# An antibody Fv against 7,8-dihydroneopterin aldolase

Target, 7,8-dihydroneopterin aldolase from a Chloroflexota bacterium: MNHSSDRIILNEMNFFAYHGVYPDEKKNGQNFIVDLELYTDLSTAGKSDNLKHTIDYSNVYEIIKQIMETSSKNLLESLCEEISKTLLESFKISSVRIKIKKPDIKLSGDEIGYAAIEIFRTKI

Starting Fv, heavy (H:) and light (L:) chains, each numbered sequentially: VH: EVQLVESGGGLVQPGGSLRLSCAASGLTLIYYILSWVRQAPGKGLEWVSVFEFKGKTNNADSVKGRFTISRDNSKNTLYLQMNSLRAEDTAVYYCARVGFGGEMDVWGQGTTVTVSS VL: DIQMTQSPSSLSASVGDRVTITCRASQSINSGLNWYQQKPGKAPKLLIYADTSLQSGVPSRFSGSGSGTDFTLTISSLQPEDFAIYYCQESDLDGGTLTFGPGTKVDIK

The predicted pose of the binder on its target:
């Protein structure tokens, strides 16, 4: 049986950062919430109980934190592309799903639950 | 295309100092672990120093106290400051990107340091 | 500290031969073992990582095996372009050390 749906999940990662196109976003900052799925075969690590056979998700978290907190992008699409590219290059994974939310966004002055971008990328 | 390009090598007298640079293109250095590795003439590979993406560093015992690895994020450049140089520091110095398993998957072409009277 | 040895230190073989190179650690490896090829005047190139995993773009004639303290790089059918020095390398994620083996030179007859 193929394990193509196996994945490591990091959800609800909260970062305060200065991404956005508008001057208030760049000056004042806001919260961003990141959800992540890393697709990789987990069966070897499950059998061996050996960390070298899987991905240490604390390292994954630190990469995402670094990108979220040290860059300033206009678009969530650009953030998603940079995070996915970096993760696919840094870890032995087949694909990644990433979602970034702006939970404090207002549209036309009205509060909404959130706005988000979600992408799925596969190692080429 | 991902590239690492070393520079700053040269001839230096024992006790002298030299700063090596590793300029990166096609990758943002702050997102990766980076290392210096050297190779003396006719000898094998020797790990020198590592810079984690959060700024944590570690040096080989042979260079501890004499060499300092650093990174300039605005220039996307890694440095190796080498002080109190000795003849045994003569080598080609490579800069490399390091995976979390310690594998070095991207290497520069190297820069040569010669320590001689 | 982990000390690495490789054997043989050098070998000569004909095109098409199966070649094996061994790497031995003084104590069990916690991180994966990596293999590199270095041609004269060039930087090393990663071949195998995490004991057995083939790096992207590396020909399938290269394979890694072993665990614990004993590891092997195999070239199933030696090609003229495989003339090089081969290094094994370990890392200790917690100890902050990275150690290369002394190398094995492969000459084509």
């Amino acid at each position: 049986m193929n394990h193509s749906s196996d994945r490591i999940i990091l959800n609800e990662m909260n970062f305060f950062a200065y991404h956005g196109v508008y001057p208030d976003e760049k000056k004042n900052g806001q919260n961003f919430i990141v959800d992540l799925e890393l697709y990789t075969d987990l069966s070897t690590a499950g059998k061996s109980d050996n960390l070298k056979h899987t991905i240490d998700y604390s390292n994954v978290y630190e990469i995402i934190k670094q990108i979220m907190e040290t860059s300033s992008k206009n678009l969530l699409e650009s953030l998603c592309e940079e995070i996915s590219k970096t993760l696919l290059e840094s870890f032995k994974i087949s694909s990644v799903r990433i979602k970034i939310k702006k939970p404090d966004i207002k549209l036309s002055g009205d509060e909404i639950g959130y706005a988000a971008i979600e992408i799925f990328r596969t190692k080429i | 295309e991902v590239q690492l390009v070393e520079s700053g090598g040269g001839l230096v007298q024992p006790g002298g100092s030299l700063r090596l640079s590793c300029a990166a293109s096609g990758l943002t250095l702050i997102y990766y672990i980076l290392s210096w590795v050297r190779q003396a003439p006719g000898k094998g590979l020797e790990w020198v120093s590592v810079f984690e993406f959060k700024g944590k560093t570690n040096n080989a015992d042979s260079v501890k106290g004499r060499f300092t690895i650093s990174r300039d994020n605005s220039k996307n450049t890694l440095y190796l400051q080498m002080n109190s140089l000795r003849a045994e520091d003569t080598a080609v110095y490579y800069c490399a990107r390091v995976g979390f398993g310690g594998e070095m998957d991207v290497w520069g072409q190297g820069t040569t340091v010669t320590v001689s009277s | 500290d982990i000390q690495m040895t490789q054997s043989p230190s050098s070998l000569s073989a004909s095109v098409g031969d199966r070649v094996t190179i061994t790497c031995r650690a003084s104590q069990s490896i916690n991180s994966g073992l990596n293999w590199y090829q270095q041609k004269p005047g060039k930087a090393p190139k990663l071949l195998i990582y995490a004991d057995t995993s083939l790096q992207s773009g590396v020909p399938s004639r290269f394979s890694g095996s072993g665990s614990g303290t004993d590891f092997t790089l195999t070239i199933s059918s030696l090609q003229p372009e495989d003339f090089a020095i081969y290094y094994c390398q370990e890392s200790d994620l917690d100890g902050g050390t990275l150690t290369f083996g002394p190398g094995t030179k492969v000459d084509i007859k």

All structures and mutation effects described here were predicted by computation, and none was measured.

## The light-chain edge

The first design combined L:Gly32→Asp in CDR-L1, where glycine grazed the target's Lys52, with L:Ser53→Tyr in CDR-L2, where serine had no steady contact. The mutations boosted predicted affinity and became the baseline. L:Asp32 still only grazed Lys52 and L:Tyr53 brushed the target's His53, while the L:Ser31 backbone gained a hydrogen bond to Lys52. An acid near lysine may have helped, but neither mutation was tested alone.

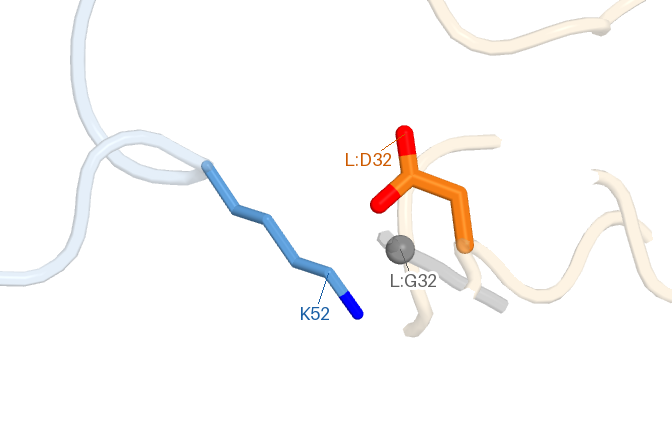
L:Gly32→Asp beside the target's Lys52, with the old residue gray, the new one orange and target residues blue. Throughout, dashed lines are the polar contacts of just the one model drawn; the text counts only contacts that most of the models share.

## The heavy chain and the target's helices

H:Tyr31→Trp in CDR-H1 was paired with H:Phe53→Arg in CDR-H2. The tyrosine had packed against the target's Gln66, Ile67 and Glu82, hydrogen-bonding to Glu82, and the phenylalanine against Glu62, Ile63 and Gln66. The pair was expected to weaken the complex greatly. No reliable pose emerged. Either a bulkier ring or a charge beside Ile63 could have disturbed the fit.

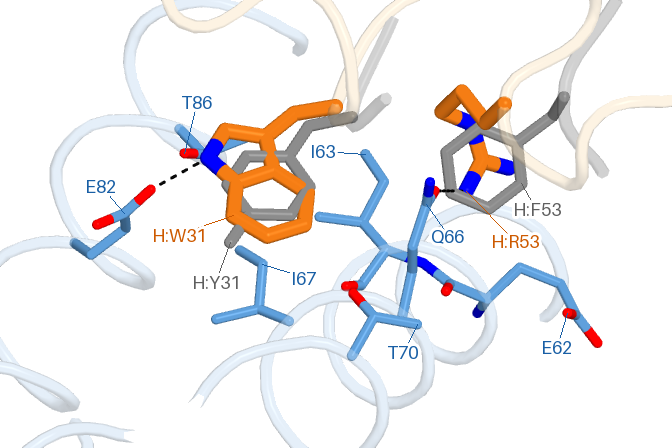
H:Tyr31→Trp and H:Phe53→Arg, with target residues including Glu62, Ile63, Gln66, Ile67 and Glu82.

H:Asp105→Asn altered a CDR-H3 residue that lay just within reach of the target's Glu89. Binding was expected to be stronger than the baseline's, and the mutation was kept. The amide hydrogen-bonded to the Glu89 backbone, and H:Arg97 packed against Glu89, though it also neared the target's positive Lys85. Hydrogen bonds from H:Gly26, H:Ile30 and H:Tyr31 were lost. Exchanging an acid for a neutral donor probably relieved repulsion from Glu89.

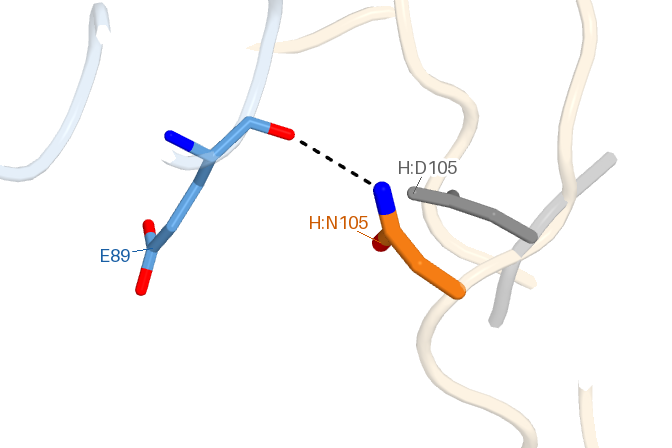
H:Asp105→Asn beside the target's Glu89.

H:Tyr31→Lys removed the ring lying on the target's Gln66, Ile67 and Glu82, while L:Gly95→Thr changed a CDR-L3 position without steady contact. Together they severely compromised predicted affinity. The complex could not be modelled with confidence, and this design alone could not separate their effects.

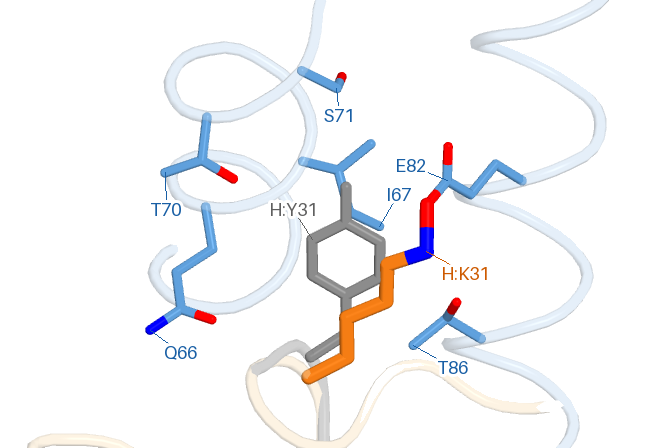
H:Tyr31→Lys, with target residues including Gln66, Ile67, Glu82 and Thr86.

The same H:Tyr31→Lys mutation was combined with L:Tyr53→Asn, replacing a ring that by now rested on the target's Lys92. This combination was predicted to weaken the complex greatly. Again there was no dependable pose, which cast suspicion on the shared lysine.

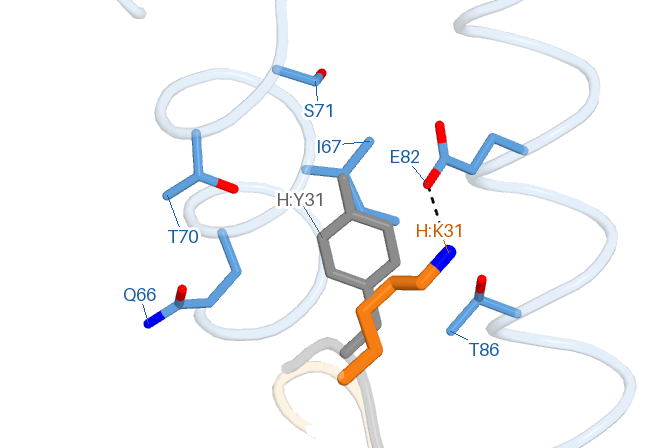
H:Tyr31→Lys near the target's Gln66, Ile67 and Glu82.

H:Tyr31→Lys was then made alone, at the same patch of Gln66, Ile67 and Glu82. Its expected binding was far weaker than the baseline's. With no credible pose here either, the lysine was sufficient to explain both preceding losses. Although it might have paired with Glu82, a flexible, charged chain probably could not replace a flat ring against Ile67.

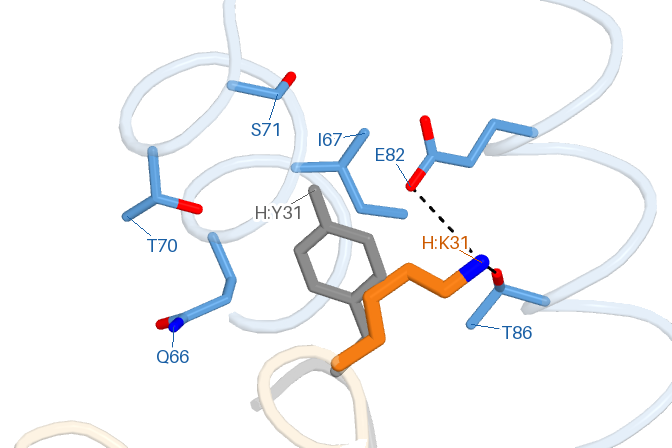
H:Tyr31→Lys as a single mutation, with the target's Gln66, Ile67, Thr70 and Glu82.

## Around the target's Glu89 and Lys92

L:Tyr53→Leu exchanged the ring on the target's Lys92 for a branched aliphatic group. The mutation spared predicted affinity, and the baseline stood. Leucine also packed against Lys92, suggesting that nonpolar contact with the lysine's carbon chain served as well without a ring or hydroxyl.

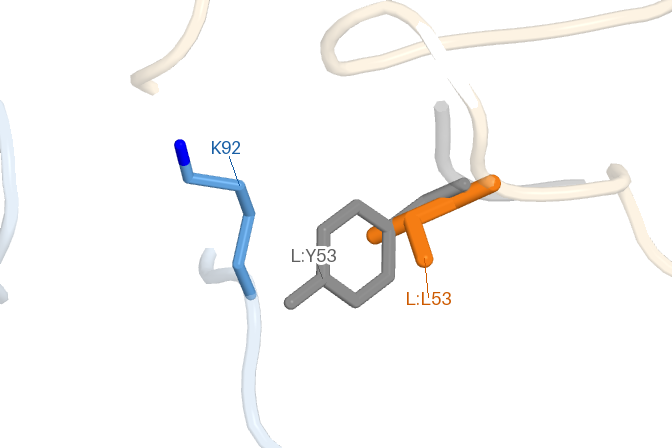
L:Tyr53→Leu beside the target's Lys92.

H:Gly99→Asp in CDR-H3 came with L:Ser56→Gln in CDR-L2, at positions that lightly touched the target's Ser90 and Ile124, respectively. They were expected to weaken the complex greatly. L:Gln56 found no steady partner, but H:Asp99 and H:Glu103 formed salt bridges with the target's Lys92, as did L:Asp32 with Lys52. Meanwhile, the H:Phe100 backbone lost its hydrogen bond to the Ser90 backbone, and H:Asn105 its bond to Glu89. Replacing glycine may have distorted the loop at a cost the new ion pairs could not repay.

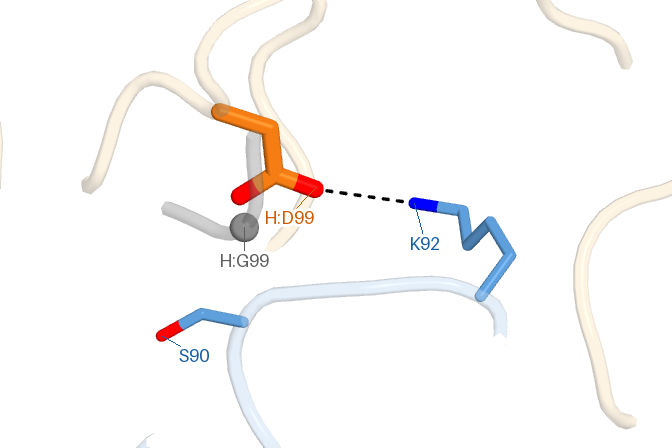
H:Gly99→Asp with the target's Ser90 and Lys92.

L:Ser56→Thr added a methyl group to the serine that brushed the target's Ile124. Expected binding was on par with the baseline's, and serine was retained. Threonine packed against Ile124 and hydrogen-bonded to its backbone. Such contacts at the very end of the target chain, which may be mobile, apparently added little.

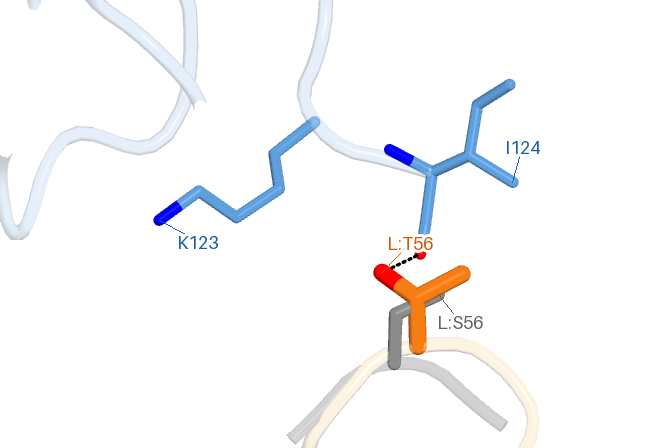
L:Ser56→Thr near the target's Lys123 and Ile124.

H:Arg97→Tyr replaced the CDR-H3 arginine that packed against the target's Glu89 and formed a salt bridge with it, close to Lys85. The mutation severely compromised predicted affinity. No trustworthy pose remained. Pairing with Glu89 probably mattered much more than any repulsion from Lys85, though the rigid ring may also have fitted poorly.

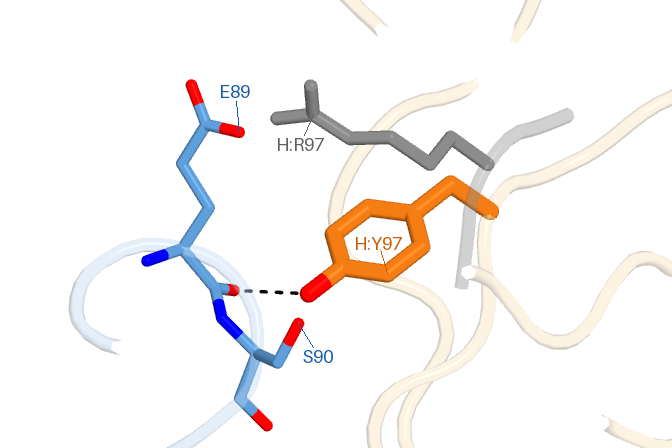
H:Arg97→Tyr beside the target's Glu89 and Ser90.

## The CDR3 loops and their neighbours

H:Gly101→Glu changed a glycine that skimmed the target's Ser90, and L:Asp92→Tyr removed a CDR-L3 salt bridge to Lys52. The pair was expected to weaken the complex. Neither new side chain made steady contact, although L:Asp32 packed against Lys52 and the H:Gly26 backbone regained a hydrogen bond to the target's Lys85. The missing ion pair or a less flexible CDR-H3 could have been responsible.

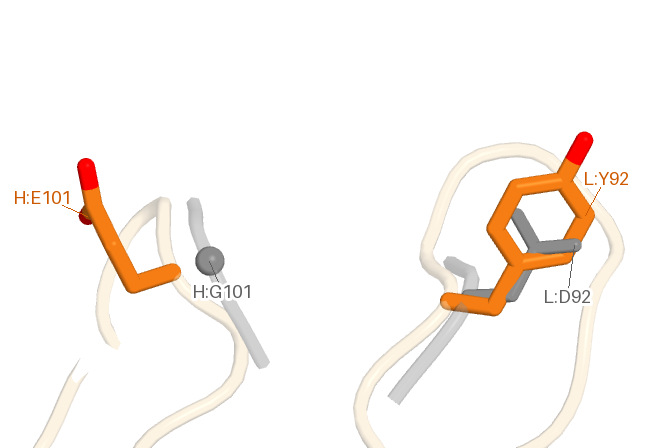
L:Asp92→Tyr and H:Gly101→Glu, with the old binder laid onto the new pose and no target residue near enough to draw.

H:Tyr31→His shrank the ring on the target's Gln66, Ile67 and Glu82. It was joined by H:Phe100→Leu, at a residue that packed against Asn59, Ile63, Ser90 and Phe91 and shared a backbone hydrogen bond with Ser90. Predicted binding was far weaker than the baseline's. The design had no confident placement on the target. Both substitutions plausibly reduced packing, but their shares were unknown.

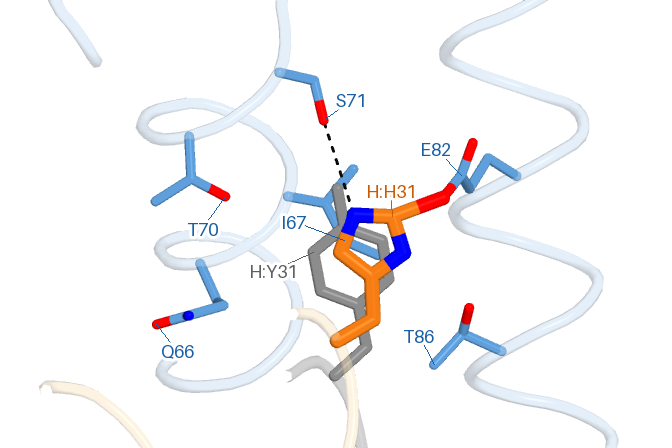
H:Tyr31→His with the target's Gln66, Ile67, Glu82 and Thr86.

H:Tyr31→Asn and H:Arg97→Gly put small residues in place of the ring on the target's Ile67 and the salt bridge to Glu89. These mutations sharply compromised predicted affinity. No reliable pose was found, consistent with earlier losses at each position, although neither substitution was isolated.

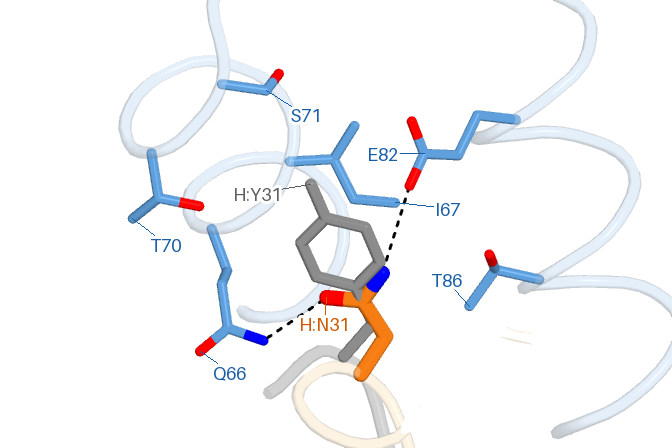
H:Tyr31→Asn near the target's Gln66, Ile67 and Glu82.

H:Asn105→Glu put an acid where the amide had bonded to the backbone of the target's Glu89. It was expected to weaken the complex. Glutamate formed a salt bridge with the target's Lys92, and the hydrogen bonds from H:Gly26, H:Ile30 and H:Tyr31 returned, but the bond to Glu89 and the packing of H:Arg97 against it disappeared. Both acids at this position thus fared worse than asparagine, suggesting a preference for a neutral donor.

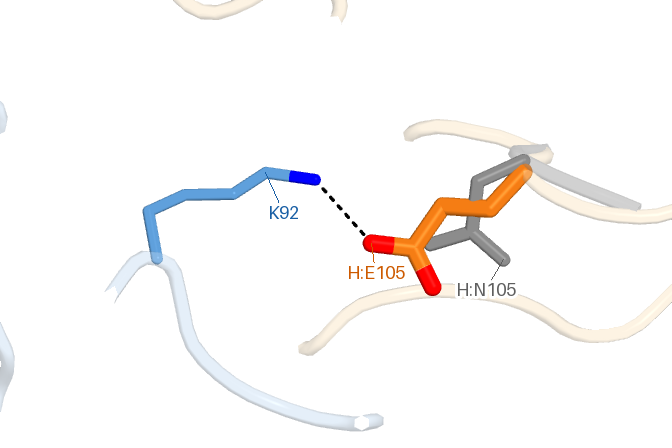
H:Asn105→Glu with the target's Lys92, the old binder laid onto the new pose.

## Around the target's Glu62, Gln66 and Lys52

H:Ile30→Ser in CDR-H1 and H:Lys54→Ser in CDR-H2 shortened side chains that packed against the target's Gln66 and Glu62, respectively. Binding was predicted to be stronger than the baseline's, and both mutations were carried forward. H:Ser30 only brushed Gln66, and H:Ser54 had no steady contact. The contacts did not explain the gain, and neither serine could be credited individually.

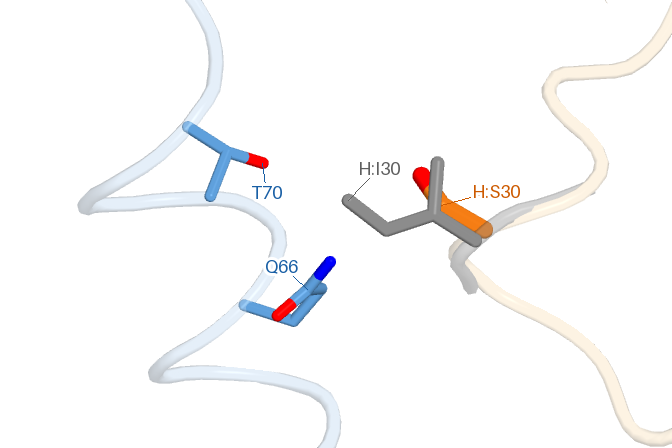
H:Ile30→Ser near the target's Gln66 and Thr70.

H:Phe53→Leu replaced the ring on the target's Glu62, Ile63 and Gln66, while H:Gly101→Ser altered a glycine now without steady contact. The mutations compromised predicted affinity. Leucine still packed against Glu62 and Ile63 but met Gln66 through a backbone hydrogen bond, and serine found no partner. H:Tyr32 lost a hydrogen bond to the target's Thr86, and the salt bridge to Lys52 passed from L:Asp94 to L:Asp32. Reduced packing or the loss of glycine may have accounted for the decline.

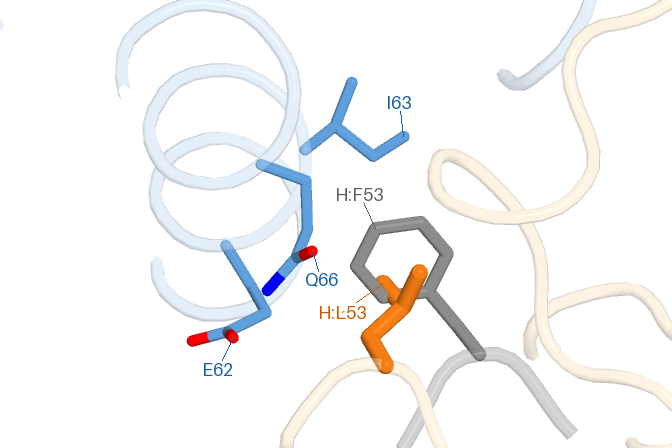
H:Phe53→Leu with the target's Glu62, Ile63 and Gln66.

L:Asp32→Glu lengthened an acid that had no steady target contact in the baseline. It was expected to leave the complex about as stable, and aspartate stayed. Glutamate found no partner either, so the extra reach apparently made little difference.

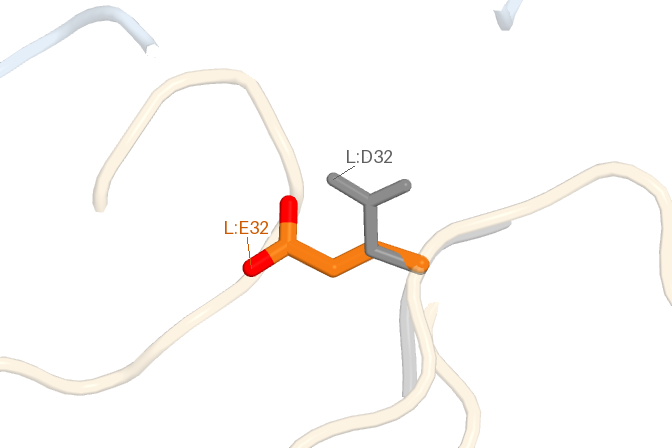
L:Asp32→Glu, with no target residue close enough to be drawn.

## What the predictions favored

The best design carried L:Gly32→Asp, L:Ser53→Tyr, H:Asp105→Asn, H:Ile30→Ser and H:Lys54→Ser. Its predicted binding was far better than the starting Fv's, with moderate confidence in the modelled interface.

Final Fv: VH: EVQLVESGGGLVQPGGSLRLSCAASGLTLSYYILSWVRQAPGKGLEWVSVFEFSGKTNNADSVKGRFTISRDNSKNTLYLQMNSLRAEDTAVYYCARVGFGGEMNVWGQGTTVTVSS VL: DIQMTQSPSSLSASVGDRVTITCRASQSINSDLNWYQQKPGKAPKLLIYADTYLQSGVPSRFSGSGSGTDFTLTISSLQPEDFAIYYCQESDLDGGTLTFGPGTKVDIK

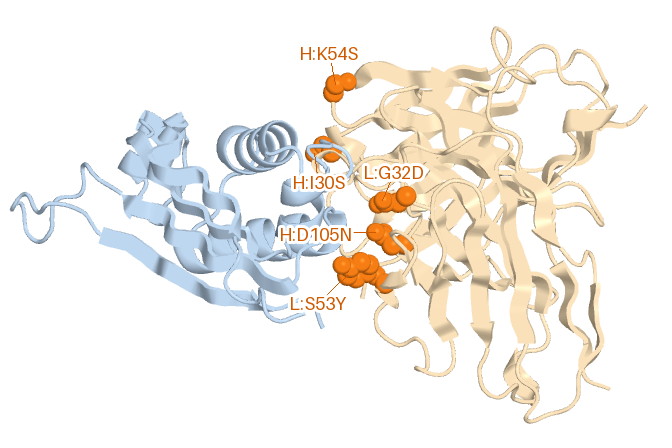
The whole final complex, with the target pale blue, the binder pale orange and side chains that differ from the start as orange spheres.

The predictions favored aromatic packing on the target's helices: H:Tyr31 on Gln66, Ile67 and Glu82, H:Phe53 on Glu62, Ile63 and Gln66, and H:Phe100 on Asn59, Ile63, Ser90 and Phe91. Evidence was firmest for H:Tyr31, since the phenylalanines were changed only in combinations. The target's Glu89 was best served by a positive H:Arg97 and a neutral H:Asn105, with H:Tyr32 hydrogen-bonding to it and to Thr86.

The periphery was more tolerant, accepting L:Tyr53 or leucine against the target's Lys92, L:Ser56 or threonine near Ile124, and either acid at L:32. A CDR-L3 aspartate paired with the target's Lys52, and serines at H:30 and H:54 were favored as a pair.

The predictions argued against lysine at H:31, removing H:Arg97, an acid at H:105 and, less certainly, replacing H:Gly99 or H:Gly101. They also argued against gaining salt bridges to Lys92 at the expense of hydrogen bonds to the target's backbone at Glu89 and Ser90.